# Mutating a minibinder against an Inovirus Gp2 family protein

The target is an Inovirus Gp2 family protein from Morganellaceae, possibly a single domain of it.

Target sequence: MSKGTHNLYYQKRIEQAINKSLSEFKRLSIFRIDLRSPYGRIDYKDDHKVNTRFFESLKRRIMVDVKNKSHLWGRNLRVNVDYVWVREVGPINQKTHYHVALLLNKDVYYSTGHYHEGNNLAALIINAWDSALGLFNNPQKGLVQFSSCHYLEQEKIGFEQAYINTMHALSYLAKDYSKPYHDRFRCFGGSQ

Starting minibinder sequence: MISSFISFLRFLKRIFGKVSSRNAIKLFNALSETLTLEEAKEYVEKNRGETERELRTGDLLRVR

Modelled complex:
């Protein structure tokens, strides 16, 4: 892999995820999400598969939500759950932290909403993370942080500049985080 | 850094003028499965007529 500020392979992976979603959906929402380990001394499922459990739980929750929305809206709504992620391990405490870009059809998901209002994307994401960690009865607040959202709308004036701005904003995910390895599993990954 | 897709889109606009972003994305996805950015540009240069038709209609090449 290349040295320097950014990993070109990760940048290619990010662009591929965006273009795949744009080939299927005219309008794309990209949600930047941070997933954090629990604070304090509690038991939780912190293993190399926590991110896999998260995305599988999130996919199931989104599938149910899309089915419900399709019924309520009287339309056949479609989404694919596409994403990229980076795992970061704290140098001192060894706690894991994930930076995620979640790619969803903007016609269905155009904002996260607020978790306390229920039945919105934020709730789906928070519940999926709690499930992945095994925190069912007393979930901790603040483990999921919603950073930014980016929109790409094909055939609209400004699409090219929005695409450039989005790739720039996501470049953080493509940074070379120093060491060639952090554990025996992926430091960067994604759907597909 | 400039994304490979934006570089390709600008290249297409230089050759063909106005280009649908939707059709450009479809074309780029198809070509980039097996080709580098430079190879994709070379392919377009060698196949200008077919490429212009694909960009106008949205009917992609079926040949890999």
């Amino acid at each position: 892999m290349s040295k320097g500020t950014h990993n070109l392979y990760y940048q290619k992976r990010i662009e591929q995820a965006i273009n795949k979603s744009l080939s299927e959906f005219k309008r794309l929402s990209i949600f930047r999400i941070d997933l954090r380990s629990p604070y304090g001394r509690i038991d939780y499922k912190d293993d190399h598969k926590v991110n896999t459990r998260f995305f599988e739980s999130l996919k199931r929750r989104i599938m149910v939500d899309v089915k419900n929305k399709s019924h309520l809206w009287g339309r056949n709504l479609r989404v694919n759950v596409d994403y990229v992620w980076v795992r970061e391990v704290g140098p001192i405490n060894q706690k894991t932290h994930y930076h995620v870009a979640l790619l969803l059809n903007k016609d269905v998901y155009y904002s996260t909403g607020h978790y306390h209002e229920g039945n919105n994307l934020a709730a789906l994401i928070i519940n999926a993370w709690d499930s992945a960690l095994g925190l069912f009865n007393n979930p901790q607040k603040g483990l999921v942080q919603f950073s930014s959202c980016h929109y790409l709308e094909q055939e609209k004036i400004g699409f090219e500049q929005a695409y450039i701005n989005t790739m720039h904003a996501l470049s953080y995910l493509a940074k070379d985080y120093s060491k060639p390895y952090h554990d025996r599993f992926r430091c960067f990954g994604g759907s597909q | 850094m400039i994304s490979s897709f934006i570089s390709f889109l600008r290249f297409l606009k230089r050759i063909f003028g106005k280009v649908s972003s939707r059709n450009a994305i479809k074309l780029f996805n198809a070509l980039s499965e097996t080709l580098t950015l430079e190879e994709a540009k070379e392919y377009v240069e060698k196949n200008r007529g077919e490429t212009e038709r694909e960009l106008r209609t949205g009917d992609l090449l079926r040949v890999r």

All structures and effects described here come from computational prediction, and none has been confirmed by experiment.

Trial 1. The mutations I6V and K13F both fall in the binder's first helix. In the starting design, which serves as the template, Ile6 rests against the target's Glu160, Tyr163 and Ile164, while Lys13 forms a salt bridge with Glu160. The double mutant ranks lower and is set aside. Val6 keeps the same neighbours, but Phe13 finds no stable partner, and the binder's Ser20 and Ser21 lose their hydrogen bonds to target Glu155. Removing a positive charge beside an acidic residue is a plausible cause, although the smaller side chain at position 6 may also contribute.

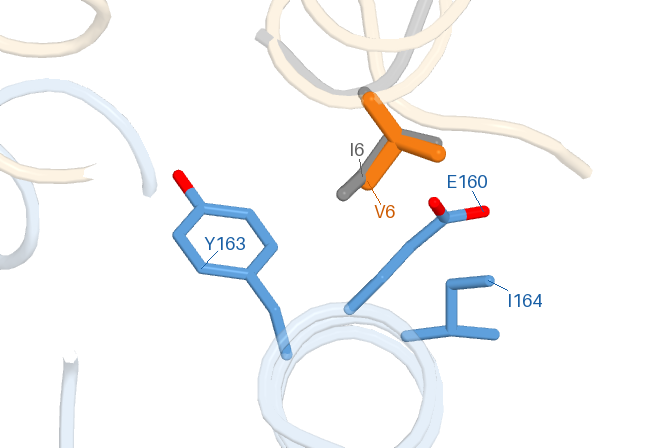
The I6V mutation beside target Glu160, Tyr163 and Ile164, with the old side chain in gray, the new one in orange and target residues in blue. Only one of the repeated predictions is pictured each time, with dashes for its possible hydrogen bonds; the text follows the consensus of the predictions, so the two can differ.

Trial 2. E52R reverses a charge in the binder's fourth helix, where Glu52 makes no lasting contact with the target. Predicted binding is essentially unchanged, and the template stays as it is. Arg52 does not engage the target either, which probably explains why the sign of its charge matters so little.

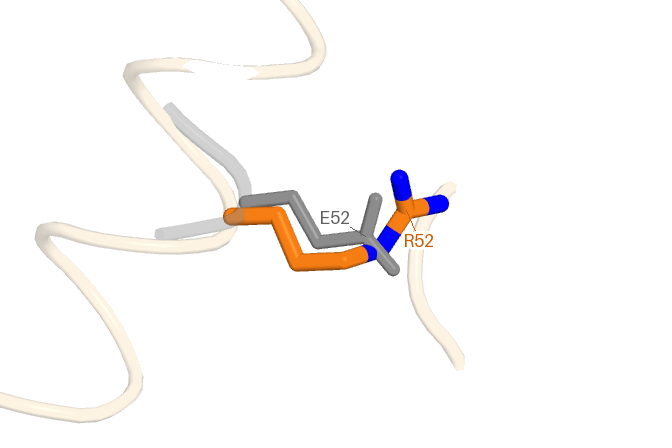
The E52R mutation, with no target residue near enough to be drawn.

Trial 3. S3N, in the binder's N-terminal loop, is combined with N29L in its second helix. Ser3 hydrogen-bonds to target Glu15 and lies against Tyr163, while Asn29 touches target Asn19 and bonds to its backbone. The predicted effect is negative, so neither mutation is kept. Asn3 only grazes the target, and Leu29 stays against Asn19 but has no polar side-chain group to make the bond. The bonds from binder Ser20 and Ser21 to target Glu155 also disappear. Lost polar contacts may account for the decline, but the shares of the two mutations cannot be separated.

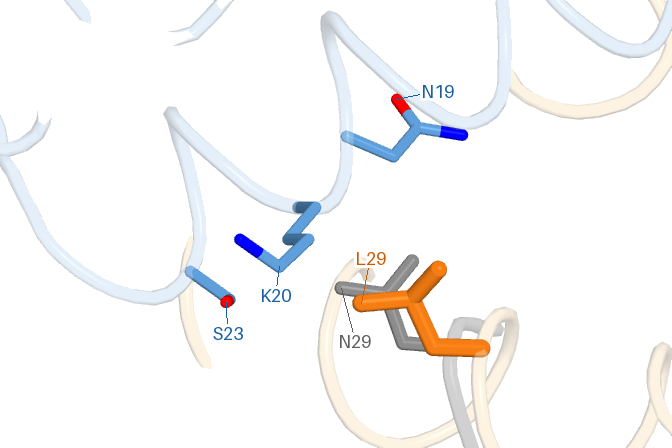
The N29L mutation with target Asn19, Lys20 and Ser23.

Trial 4. K26A shortens a lysine in the binder's second helix that has no consistent contact with the target. The variant underperforms in silico, and Lys26 is retained. Ala26 has no target partner either, so the contacts do not explain the result.

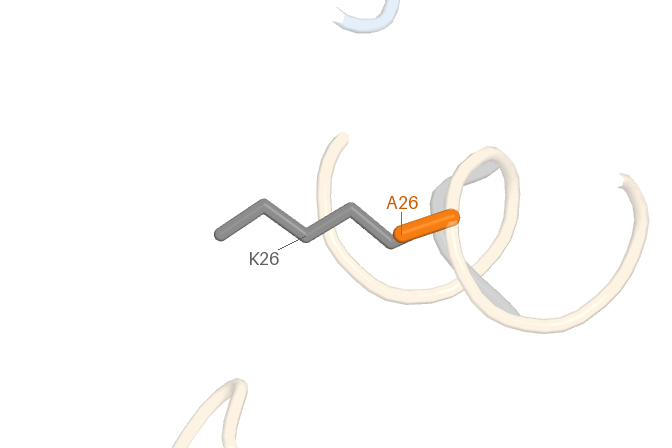
The K26A mutation, with no target residue within drawing range.

Trial 5. L9G removes the side chain of Leu9, which extends from the binder's first helix to lie against target Glu160. The modelled interaction gets weaker, and the mutation is dropped. Gly9 no longer reaches the target, the salt bridge from binder Lys13 to Glu160 is lost, and so are some hydrogen bonds to target Glu155. Glycine offers no side-chain surface and tends to destabilize helices, so it may loosen this whole segment.

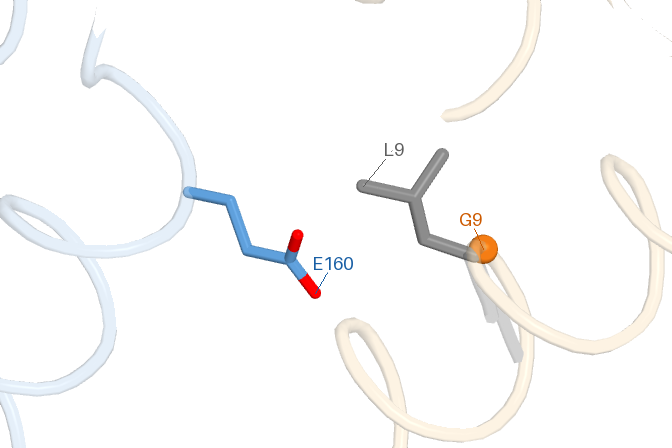
The L9G mutation next to target Glu160.

Trial 6. I6R places a long, charged side chain in the first helix, where binder Ile6 nestles among the target's Glu160, Tyr163 and Ile164. Predicted binding is sharply reduced, and the template keeps its isoleucine. The variant cannot be placed on the target with confidence, so its contacts are unknown. Although Glu160 could in principle pair with arginine, the tyrosine ring and the isoleucine make this site largely nonpolar, and it probably cannot accommodate a bulky group that is costly to strip of water.

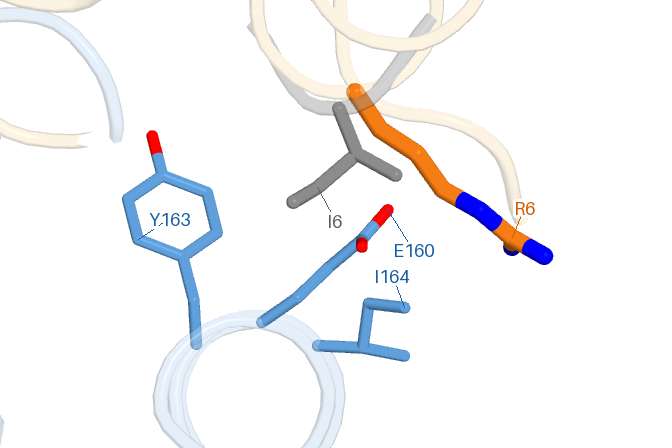
The I6R mutation with target Glu160, Tyr163 and Ile164.

Trial 7. S4P and S21I alter the beginnings of the binder's first and second helices. Ser4 bonds through its backbone to target Glu15, while Ser21 hydrogen-bonds to the side chain and backbone of target Glu155 and touches Phe159. This design ranks higher and becomes the template. Pro4 only brushes Glu15, but binder Phe5 now packs against that residue, and Ile21 settles against target Gln154 and Phe159. The bonds from binder positions 20 to 22 to Glu155 are gone, as is the contact of binder Ile25 with Gln154. Nonpolar packing on Phe159 may be worth more than those hydrogen bonds, and proline often suits the first turn of a helix, but either mutation could be responsible.

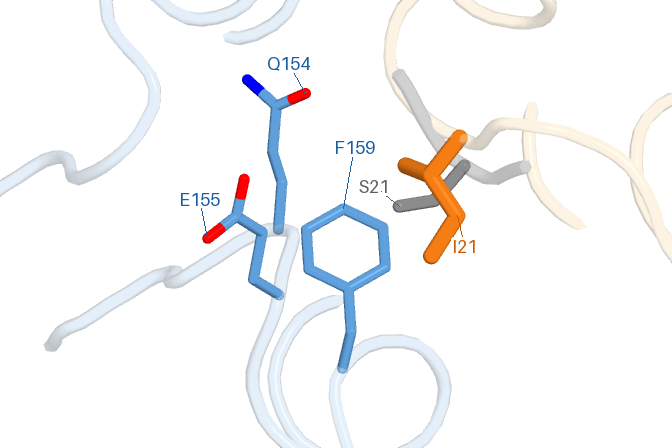
The S21I mutation with target Gln154, Glu155 and Phe159.

Trial 8. S3P changes the loop residue just ahead of the binder's first helix. In the current template, Ser3 makes a hydrogen bond to target Glu15. The predicted effect is strongly positive, and the mutation is carried forward. Pro3 gives up that bond and lies against the target's Tyr163, Ile164 and Met167, while binder Phe5 loses its packing on Glu15. Because it is made alone, this mutation accounts for the gain. The likely reason is that the proline ring covers a hydrophobic patch that serine serves poorly, and it may also stiffen the loop.

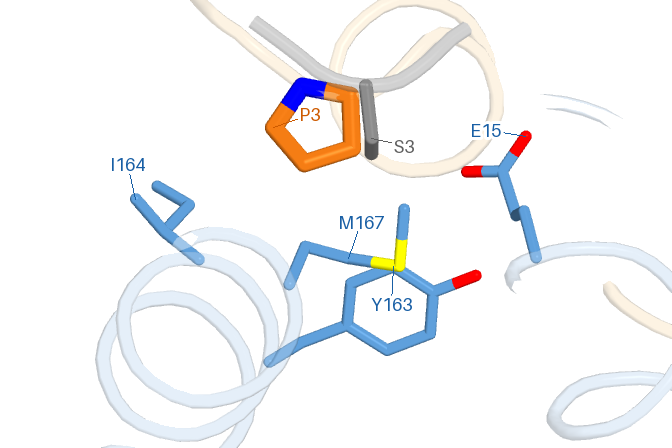
The S3P mutation with target Glu15, Tyr163, Ile164 and Met167.

Trial 9. P3E and L9N put polar side chains at two nonpolar binder positions. Pro3 covers target Tyr163, Ile164 and Met167, and Leu9 leans on target Glu160. The pair ranks far lower, leaving the template as it is. Glu3 still reaches the same patch, Asn9 has no stable contact, and binder Arg22 gains a hydrogen bond to the backbone of target Glu24. A carboxylate is probably ill suited to a hydrophobic surface even when it fits there. Asparagine, like glycine before it, also lacks leucine's nonpolar bulk and preference for helices, so both mutations may be costly.

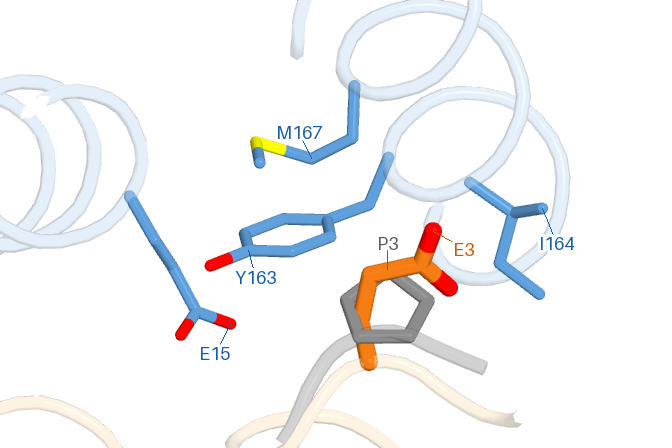
The P3E mutation with target Glu15, Tyr163, Ile164 and Met167.

Trial 10. K13R exchanges one basic residue for another in the first helix, where binder Lys13 pairs with target Glu160. The modelled interaction is about as strong as before, and the template keeps lysine. Arg13 forms the same salt bridge, which suggests that a positive charge matters more here than the shape of the group carrying it.

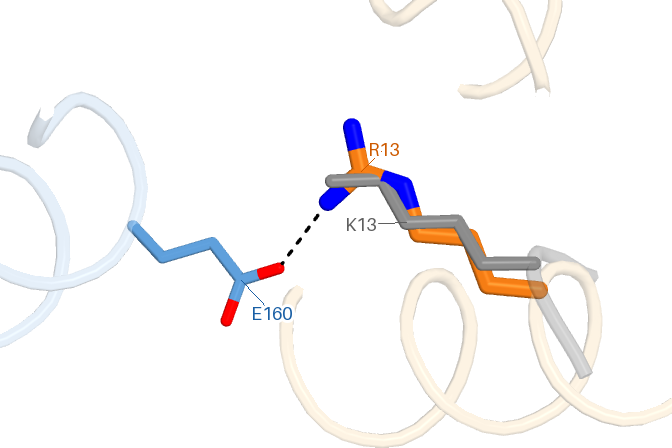
The K13R mutation next to target Glu160.

Trial 11. I25A trims a side chain in the binder's second helix, where Ile25 touches the target's Asn19, Leu22 and Ser23. Predicted binding is improved, making this variant the new template. Ala25 touches only Asn19, but contacts shift elsewhere. Binder Phe5 gains packing on target Glu15 and Asn19, binder Arg22 packs against target Ser23 instead of bonding to its backbone, and binder Leu9 loses its contact with target Glu160. The small residue may allow the two helices to seat themselves more favorably, even though it touches less of the target itself.

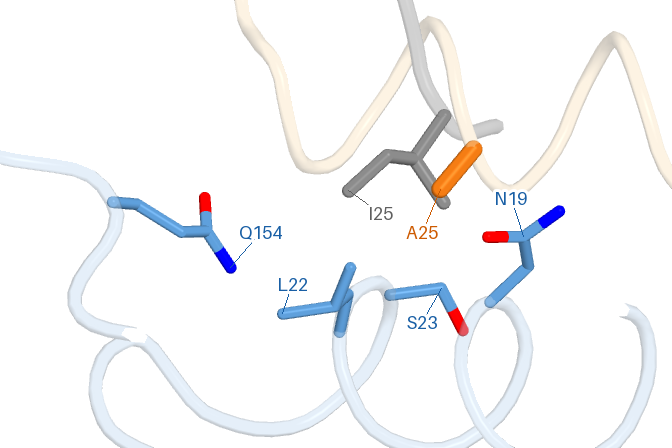
The I25A mutation with target Asn19, Leu22, Ser23 and Gln154.

Trial 12. R22Y introduces an aromatic ring near the start of the second helix. Binder Arg22 lies against target Ser23 and bonds through its own backbone to target Gln154. The mutant underperforms the template in silico and is not kept. Tyr22 preserves both contacts, adds a hydrogen bond to the backbone of Ser23 and touches target Glu24. These added contacts do not explain the decline, though losing a positive charge near the acidic Glu24 might.

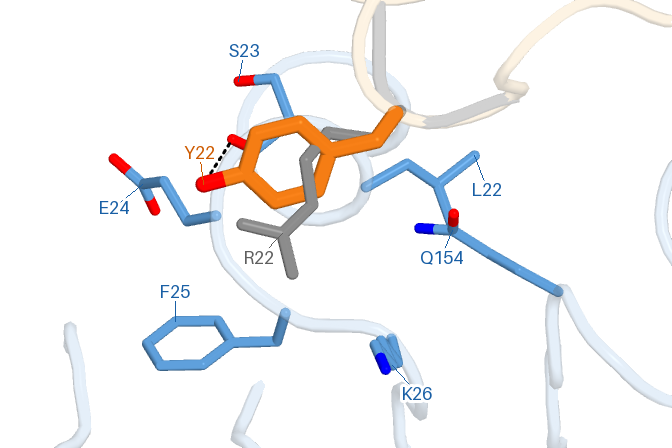
The R22Y mutation with target Leu22, Ser23, Glu24, Phe25, Lys26 and Gln154.

Trial 13. P3N is combined with R22V. In the template, Pro3 sits on the target's Tyr163, Ile164 and Met167, while Arg22 contacts target Ser23 and Gln154. The modelled interaction gets much weaker, and both mutations are discarded. Asn3 hydrogen-bonds to target Glu15 and still touches Tyr163, but no longer covers Ile164 or Met167. Val22 retains the contacts of arginine without its charge. Uncovering the hydrophobic patch is a likely cause, in keeping with trial 8, although a cost from R22V cannot be excluded.

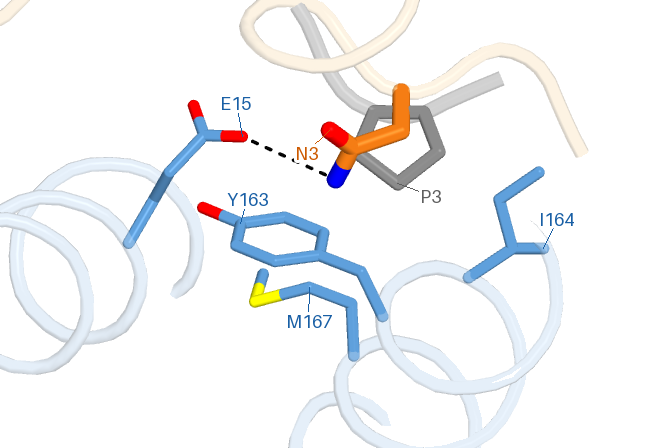
The P3N mutation with target Glu15, Tyr163, Ile164 and Met167.

Trial 14. L27M and T34R both lie in the binder's second helix, at positions that do not persistently touch the target. The predicted effect is about neutral, and neither mutation is adopted. Met27 and Arg34 also stay out of the interface, which is probably why the pair is tolerated.

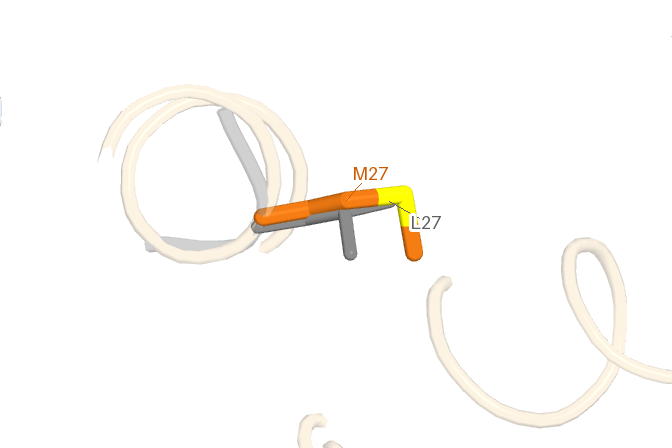
The L27M mutation, with no target residue close enough to appear.

Trial 15. F5L and R22N change the first and second helices, respectively. Binder Phe5 packs against target Glu15, Asn19 and Tyr163 and bonds to Glu15 through its backbone, while binder Arg22 contacts target Ser23 and Gln154. Predicted binding is greatly reduced, so the template stands. Leu5 keeps Asn19 and Tyr163 but loses Glu15, and Asn22 trades its packing on Ser23 for new hydrogen bonds to Gln154 and the backbone of target Leu22. Elsewhere, binder Ile6 loses target Ile164, binder Ala25 moves from Asn19 to Leu22 and Ser23, and binder Asn29 switches its bond from the backbone of target Gln16 to that of Asn19. The binder appears to shift, perhaps through loss of the aromatic ring, the positive charge or both.

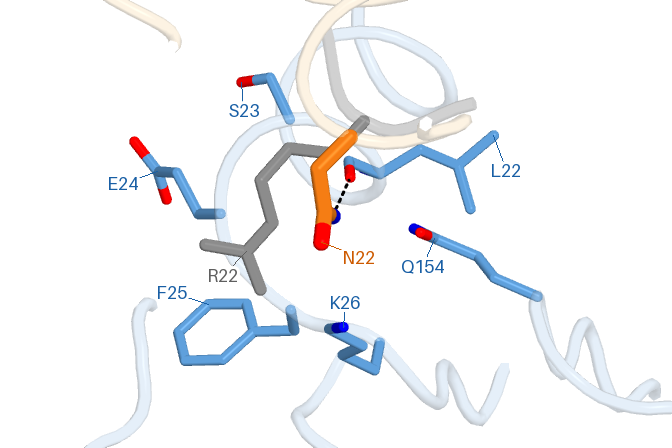
The R22N mutation with target Leu22, Ser23, Glu24, Phe25, Lys26 and Gln154.

The best design overall is the template from trial 11, which carries S3P, S4P, S21I and I25A. It ranks far higher than the starting design, and its interface is predicted with confidence.

Final minibinder sequence: MIPPFISFLRFLKRIFGKVSIRNAAKLFNALSETLTLEEAKEYVEKNRGETERELRTGDLLRVR

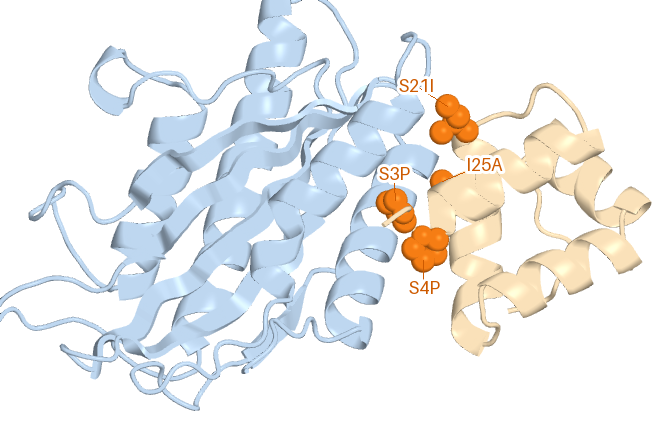
The whole final complex, with the target in pale blue, the binder in pale orange and the side chains that differ from the start as orange spheres.

For this target, the predictions favor nonpolar side chains over the patch formed by its Tyr163, Ile164 and Met167. Binder Pro3 covers all three and gives the largest predicted gain, while Ile6 and the aromatic Phe5 extend that cover, with Phe5 also reaching target Glu15 and Asn19. Beside the patch, target Glu160 pairs with binder Arg10 and Lys13, and arginine serves about equally well at position 13. Binder Pro4 and Ile21 are favored as a pair, the first resting on target Glu15 and the second on target Gln154 and Phe159. Along the binder's second helix, the predictions prefer arginine to tyrosine at position 22, a small alanine to isoleucine at 25, and lysine to alanine at 26, which touches target Ser23 in the final model. Binder Asn29 supplies hydrogen bonds to target Gln16 and Asn19.

The predictions disfavor arginine at binder position 6 and glycine at position 9. With less certainty, because the mutations come in pairs, they also argue against asparagine or glutamate at 3, leucine at 5 or 29, asparagine at 9, and loss of the positive charge at 13 or 22. Extra hydrogen bonds are no reliable guide here, since the higher-ranking designs give up several while gaining packing on the target's hydrophobic residues.